The target is YigI, a bacterial thioesterase that cleaves medium- and long-chain acyl-CoA molecules. The site lies mainly across the exposed face of several β-strands and an adjoining loop.

Target sequence: MSAPETAPKFDFNEQVADSFLANRRKSGGLHDFLGFTTVAVGPGTMQGRFEVRDEFLTPFGNMHGGVLSAFCDHLLGTVCYPVMKEGQWAATTEFKINLTRPVTKGEVDGYATIVTMGRTQAVVRIDVHNGGRLCAMAQGTVTIMDPR

The binder is a 125-residue nanobody, starting from this sequence: DVQLVESGGGSVQAGGSLRLSCAASGKNLNLNAVGWFRQAPGKEREGVAAGRVGFATFYYADSVKGRFTVSLDNAENTVYLQMNSLKPEDTALYYCAAASDFIWDFFDADEYAYWGQGTQVTVSS

Residues are numbered sequentially along each chain, not by an antibody scheme. All structures and changes in binding here come from computation, not measurement.

## Round 1: T57S and Y59N

In the binder's CDR2, T57 hydrogen-bonds to target Q47 and R49, while Y59 bonds to D109 and Y111 and rests on G131 and G132. What do T57S and Y59N do together?

Result: The pair is expected to enhance affinity, and this design becomes the current lead. S57 still bonds to target R49, reaches Q47 through a backbone bond and touches V39. N59 keeps both hydrogen bonds but leaves the glycines. Smaller side chains may let the loop settle differently, though neither replacement can be credited alone.

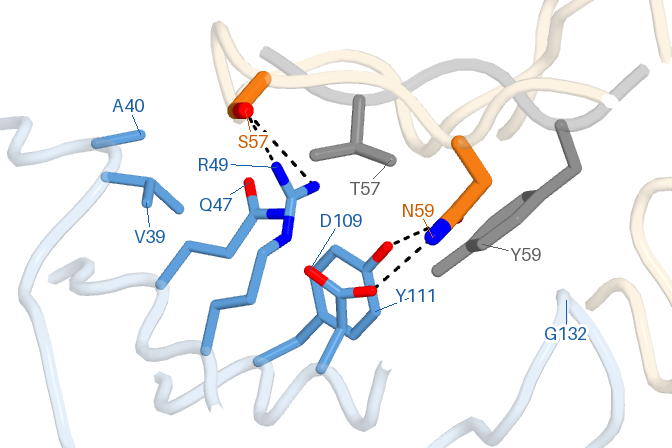
T57S and Y59N near target V39, Q47, R49, D109 and Y111, with old side chains gray, new ones orange and target residues blue. Dashes in these pictures mark polar contacts in a single prediction; the description keeps to bonds found in a majority of the models.

## Round 2: F58G and W104G

Binder F58 in CDR2 makes a backbone hydrogen bond to target R49, and W104 in CDR3 lies against L134, pairing backbones with it. How do F58G and W104G fare?

Result: They are predicted to be severely damaging and are dropped. No reliable model of the complex emerges. Glycine can still form backbone bonds, but two glycines may leave the loops too flexible.

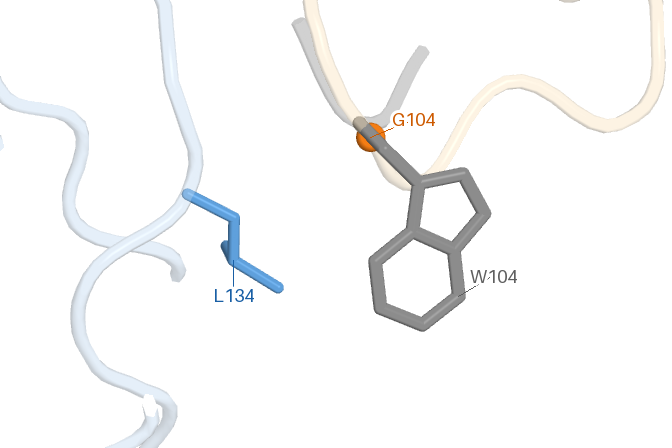
W104G beside target L134.

## Round 3: L31D

L31 in the binder's CDR1 rests on M1, at the target's N-terminus. What follows from L31D?

Result: The variant is predicted to bind worse and is set aside. D31 finds no lasting partner, and binder V53 and N77 also lose M1. A charged carboxylate probably suits this small nonpolar cluster poorly.

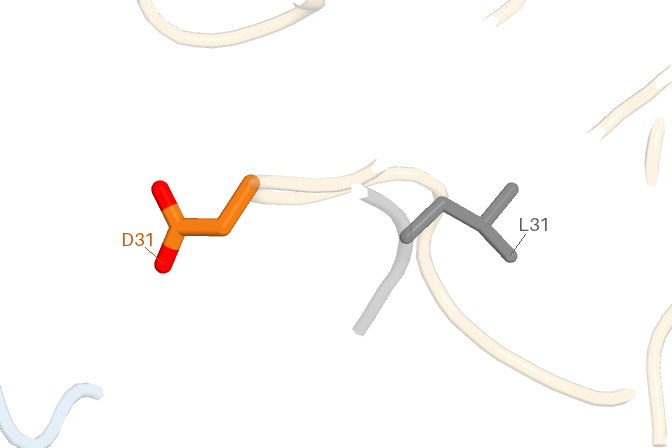
L31D, with the old binder overlaid on the new pose and no target residue near enough to draw.

## Round 4: R52L

Binder R52 in CDR2 leans on target Y111 and forms a salt bridge with D127. What is the effect of R52L?

Result: This replacement is predicted to stabilize the complex and joins the current lead. L52 gives up the salt bridge but stays against Y111, and binder S57 gains a hydrogen bond to Q47. Leucine may cover the ring without the cost of partly burying a charge.

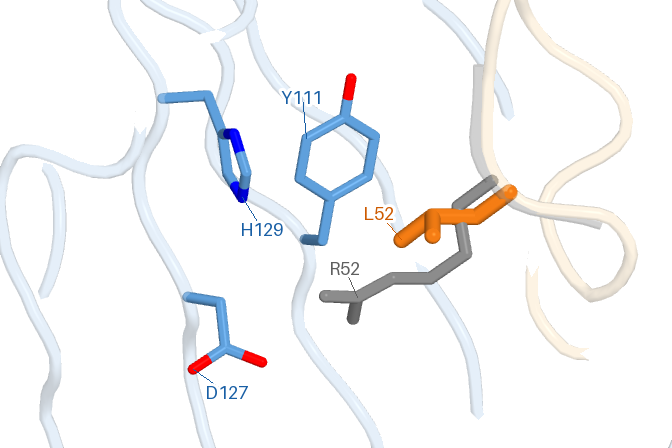
R52L with target Y111, D127 and H129.

## Round 5: W104S

The backbone of binder W104 hydrogen-bonds to that of target L134. Does W104S matter?

Result: Serine is predicted to be tolerated, with no clear gain, so W104 stays. S104 keeps the bond and touches L134, while binder F102 loses contact with D127. The backbone seems more important here than the large ring.

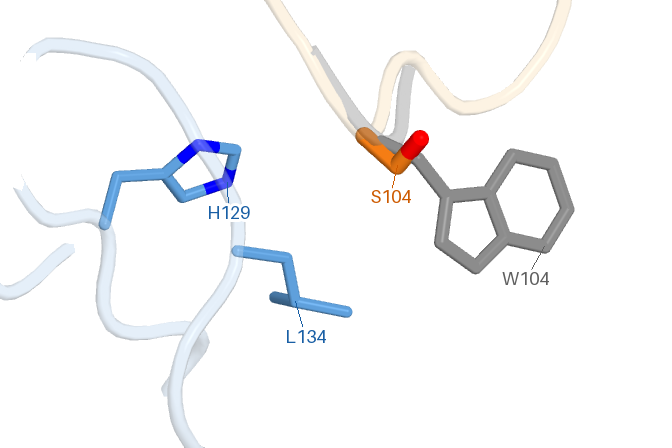
W104S near target H129 and L134.

## Round 6: S57H

Binder S57 hydrogen-bonds to target Q47. What happens when S57H puts a ring there?

Result: Histidine is expected to reduce affinity, and serine remains. H57 contacts target V39 and Q47 and bonds to R49, but the Q47 hydrogen bond is gone. A small polar group may fit this spot more easily.

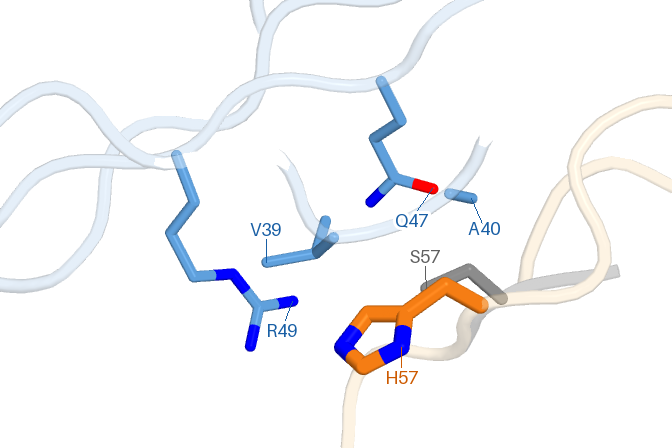
S57H among target V39, A40, Q47 and R49.

## Round 7: L52E and S57N

Binder L52 covers target Y111, and S57 bonds to Q47. How does the complex respond to L52E with S57N?

Result: The pair is predicted to destabilize it greatly and is rejected. There is no dependable binding pose to inspect. Glutamate might be repelled by target D127, but asparagine could also contribute.

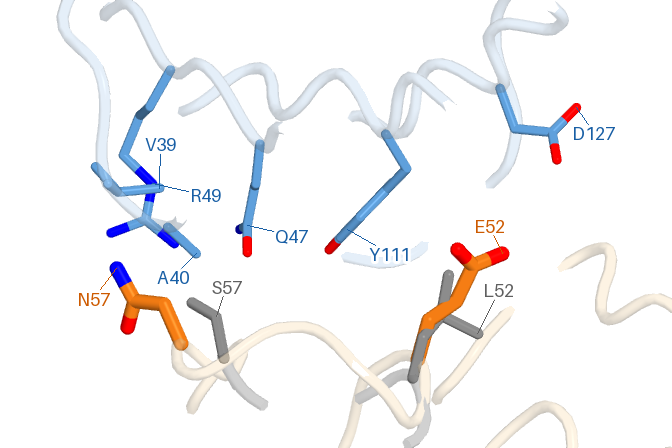
L52E and S57N with target Q47, R49, Y111 and D127.

## Round 8: L52S and F55Y

Binder L52 and F55 share target Y111, and F55 also lies against T45, M46, Q47 and A112. What comes of introducing hydroxyls through L52S and F55Y?

Result: This design is predicted to bind far worse, with no trustworthy placement on the target, so the current lead stands. Both replacements add polarity to what is probably a hydrophobic core of the interface.

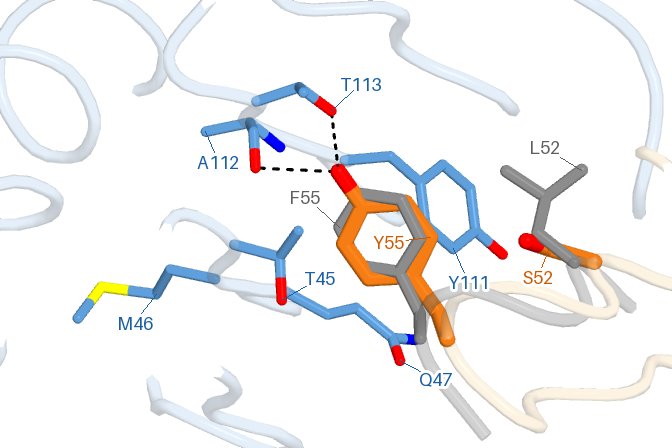
L52S and F55Y near target T45, Q47, Y111 and A112.

## Round 9: N59Y

Binder N59 hydrogen-bonds to target D109 and Y111. What does N59Y, a return to the starting residue, do?

Result: Predicted affinity is about the same, and N59 is retained. Y59 instead lies on target G131 and G132 and bonds to the G131 backbone. One set of contacts apparently offsets the other.

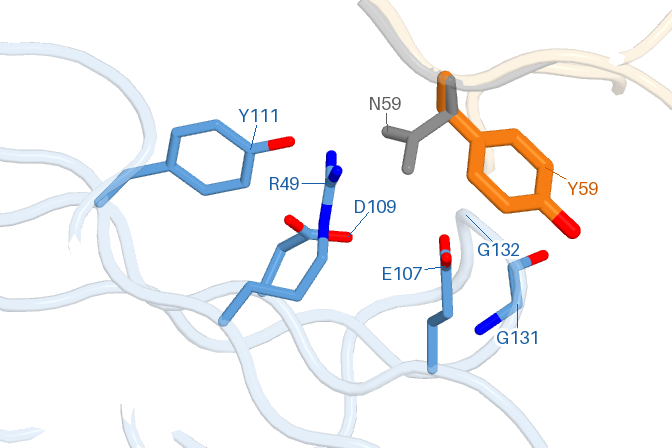
N59Y with target D109, Y111, G131 and G132.

## Round 10: F55Y

The ring of binder F55 sits among target T45, M46, Q47, Y111 and A112. How does F55Y fare alone?

Result: It is predicted to be damaging and is not kept. Y55 preserves most of the packing and adds hydrogen bonds to target T113 and the A112 backbone. These may not repay the cost of stripping water from the hydroxyl.

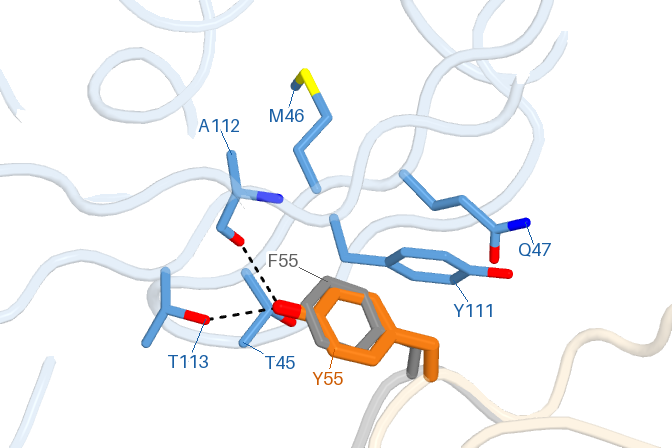
F55Y among target T45, M46, Q47, Y111, A112 and T113.

## Round 11: N30Y and F58Q

Binder N30 in CDR1 only grazes target A3 and P4, and F58 has little contact with R49. What do N30Y and F58Q bring?

Result: Together they are expected to reduce affinity sharply, and both are discarded. Y30 meets target P4 and bonds to E5, and Q58 makes a backbone bond to R49, while binder N59 loses its bond to D109. These contacts do not explain so large a loss. F58 might support the nanobody's own structure.

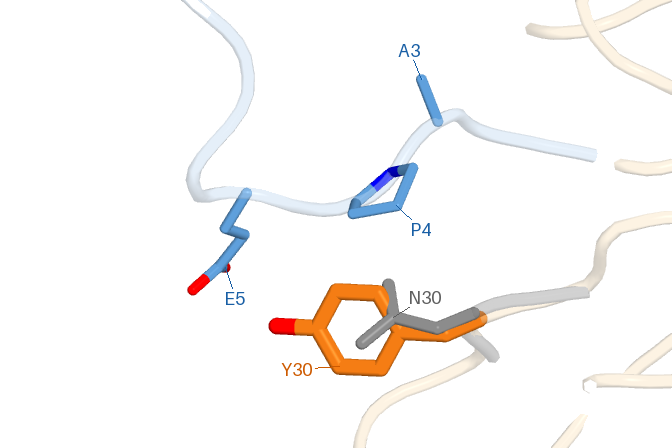
N30Y beside target A3, P4 and E5.

## Round 12: V53M and F106Y

Binder V53 in CDR2 touches target M1 and S2. F106 in CDR3 nestles against Y111, H129 and G132, pairing backbones with the glycine. What is the effect of V53M with F106Y?

Result: The design is predicted to bind worse and is not adopted. M53 has no stable target contact. Y106 keeps the old contacts and adds a hydrogen bond to Y111, while binder N59 loses its own. Either the lost N-terminal packing or competition for Y111 could be responsible.

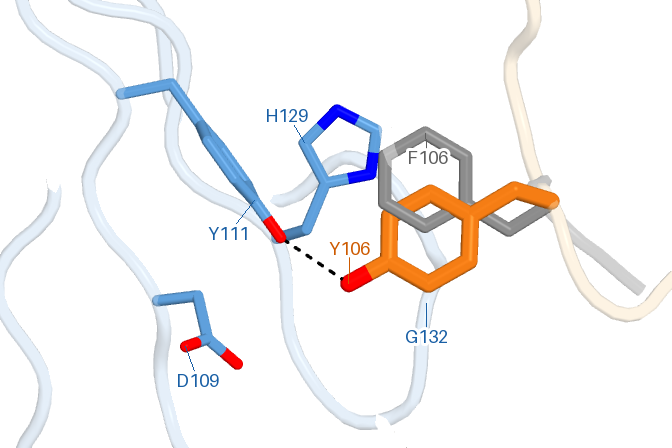
F106Y with target D109, Y111, H129 and G132.

## Round 13: D105N

Binder D105 in CDR3 lies along target R133 and forms a salt bridge with it. What happens when D105N removes the charge?

Result: The replacement is predicted to be tolerated without benefit, so D105 stays. N105 still rests against R133. The salt bridge seems to add little, perhaps because water competes for both charges.

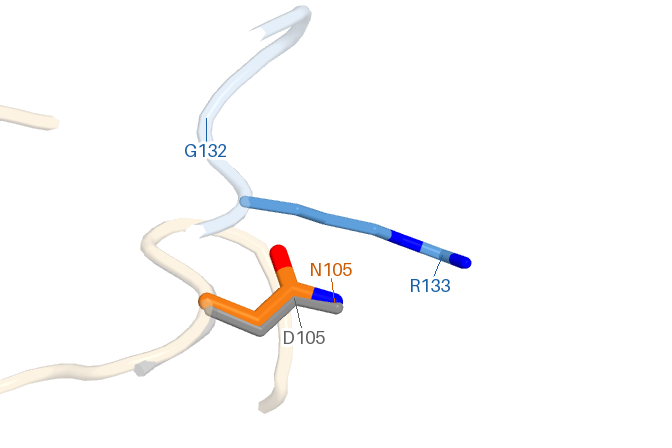
D105N beside target G132 and R133.

## Round 14: F55R

Binder F55 spans target T45, M46, Q47, Y111 and A112. How does F55R change matters?

Result: Arginine is predicted to be highly damaging, and F55 remains. The binder can no longer be placed with confidence. A flexible, charged side chain is probably a poor substitute for a flat ring on this uncharged patch.

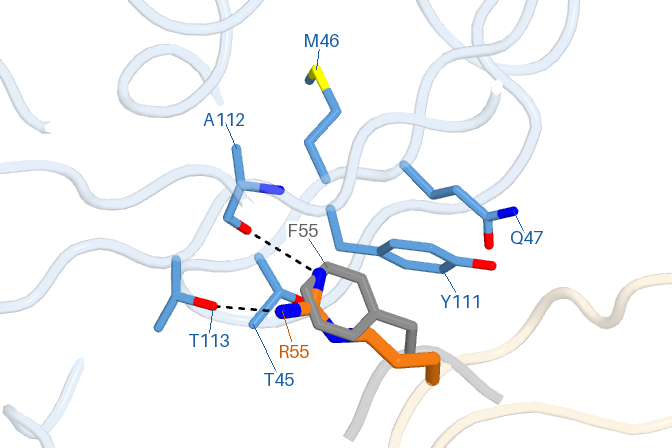
F55R with target T45, M46, Q47, Y111 and A112.

## Round 15: G54K

Binder G54 in CDR2 scarcely reaches target T45. What does adding a side chain through G54K do?

Result: Lysine is predicted to be advantageous and enters the current lead. K54 now packs against T45. No salt bridge appears, so the gain may come from its hydrocarbon stem more than its charge.

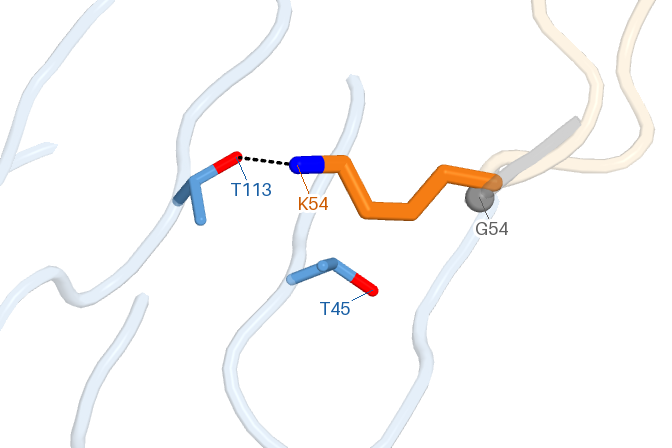
G54K near target T45 and T113.

## Round 16: N59Y

With K54 in place, binder N59 hydrogen-bonds to target D109. How does N59Y fare in this setting?

Result: Expected affinity is essentially unchanged, and the current lead keeps N59. Y59 again trades D109 for target G131 and G132. Elsewhere, binder K65 gains a salt bridge with E107 and N74 bonds to the M1 backbone, apparently without net benefit.

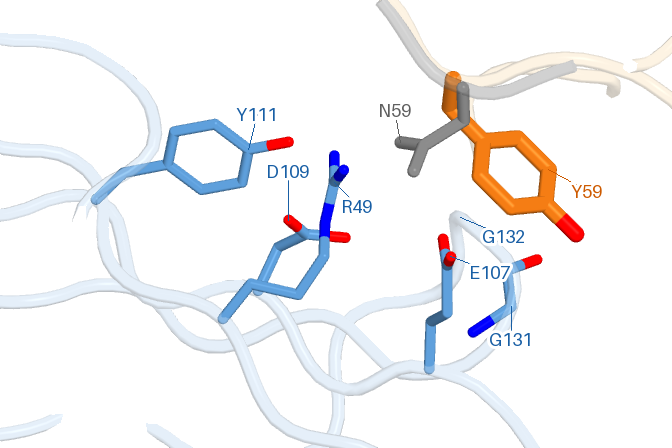
N59Y near target E107, D109, G131 and G132.

## Round 17: N59I and W104S

Binder N59 bonds to target D109, while W104 touches L134 and pairs with its backbone. What do N59I and W104S do together?

Result: The combination is expected to enhance affinity, and both are carried forward. I59 only brushes target R49, D109, Y111, G131 and G132, and S104 keeps just the backbone bond, so the contacts offer no clear explanation. W104S alone is neutral in round 5, which hints at a role for isoleucine, but the background differs.

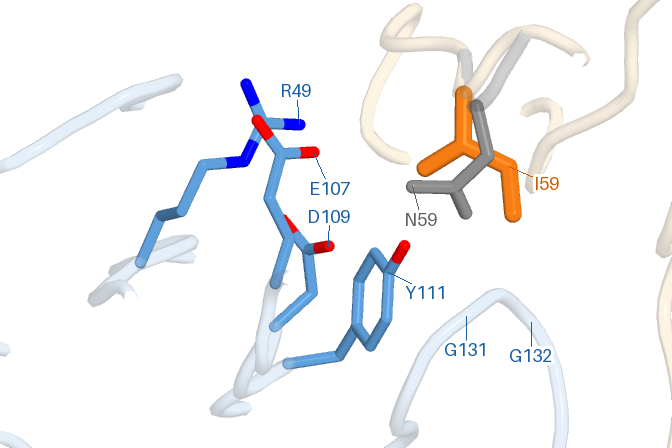
N59I among target R49, D109, Y111, G131 and G132.

## Round 18: L52I and F55L

Binder L52 contacts target Y111, and F55 covers T45, M46, Q47, Y111 and A112. What follows from the nonpolar replacements L52I and F55L?

Result: They are predicted to destabilize the complex severely and are dropped. I52 still touches Y111, while L55 loses Q47 and A112 and picks up A40 and V41. Shape seems to matter as well as hydrophobicity, though the two effects cannot be separated.

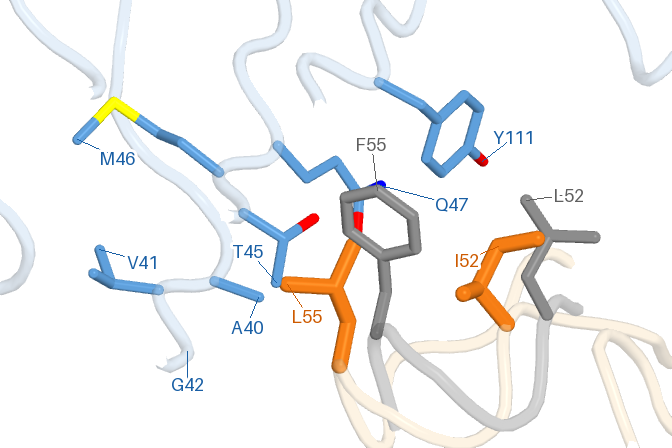
L52I and F55L with target A40, V41, T45, M46, Q47 and Y111.

## The resulting design

The best design is that of round 17, carrying R52L, G54K, T57S, Y59I and W104S relative to the start. It is predicted to bind far better than the starting nanobody, and its interface is modelled with confidence.

Final sequence: DVQLVESGGGSVQAGGSLRLSCAASGKNLNLNAVGWFRQAPGKEREGVAAGLVKFASFIYADSVKGRFTVSLDNAENTVYLQMNSLKPEDTALYYCAAASDFISDFFDADEYAYWGQGTQVTVSS

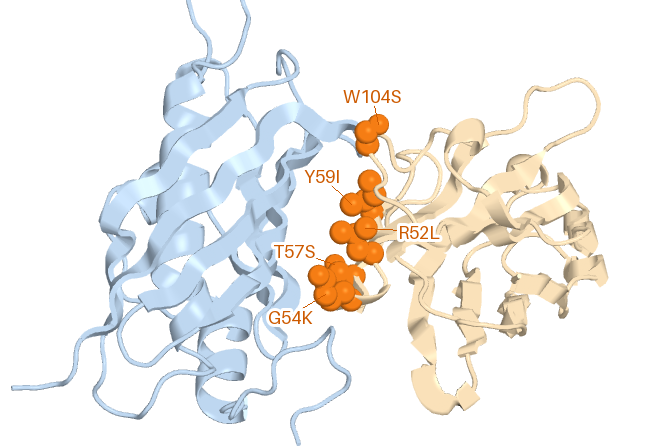
The whole final complex, with the target pale blue, the binder pale orange and side chains that differ from the start as orange spheres.

## What YigI wants from a binder

The predictions favor a nonpolar center around target Y111, formed by binder L52, F55 and F106. Position 55 looks especially demanding, since phenylalanine outperforms both tyrosine and arginine. Nearby, they favor a small serine at 57 to bond with target Q47 and a lysine at 54 to reach T45.

The edges appear more forgiving. Binder position 59 accepts asparagine or tyrosine and holds isoleucine in the best design. CDR3 uses backbone bonds from 104 and 106 to target L134 and G132, and seems to need neither a large ring at 104 nor a charge at 105.

The predictions argue against aspartate at binder position 31, histidine at 57 and added polarity at 55, even when it brings new hydrogen bonds. Replacing L52 or F58, or changing V53 and F106 together, also looks risky, although that evidence comes only from paired replacements.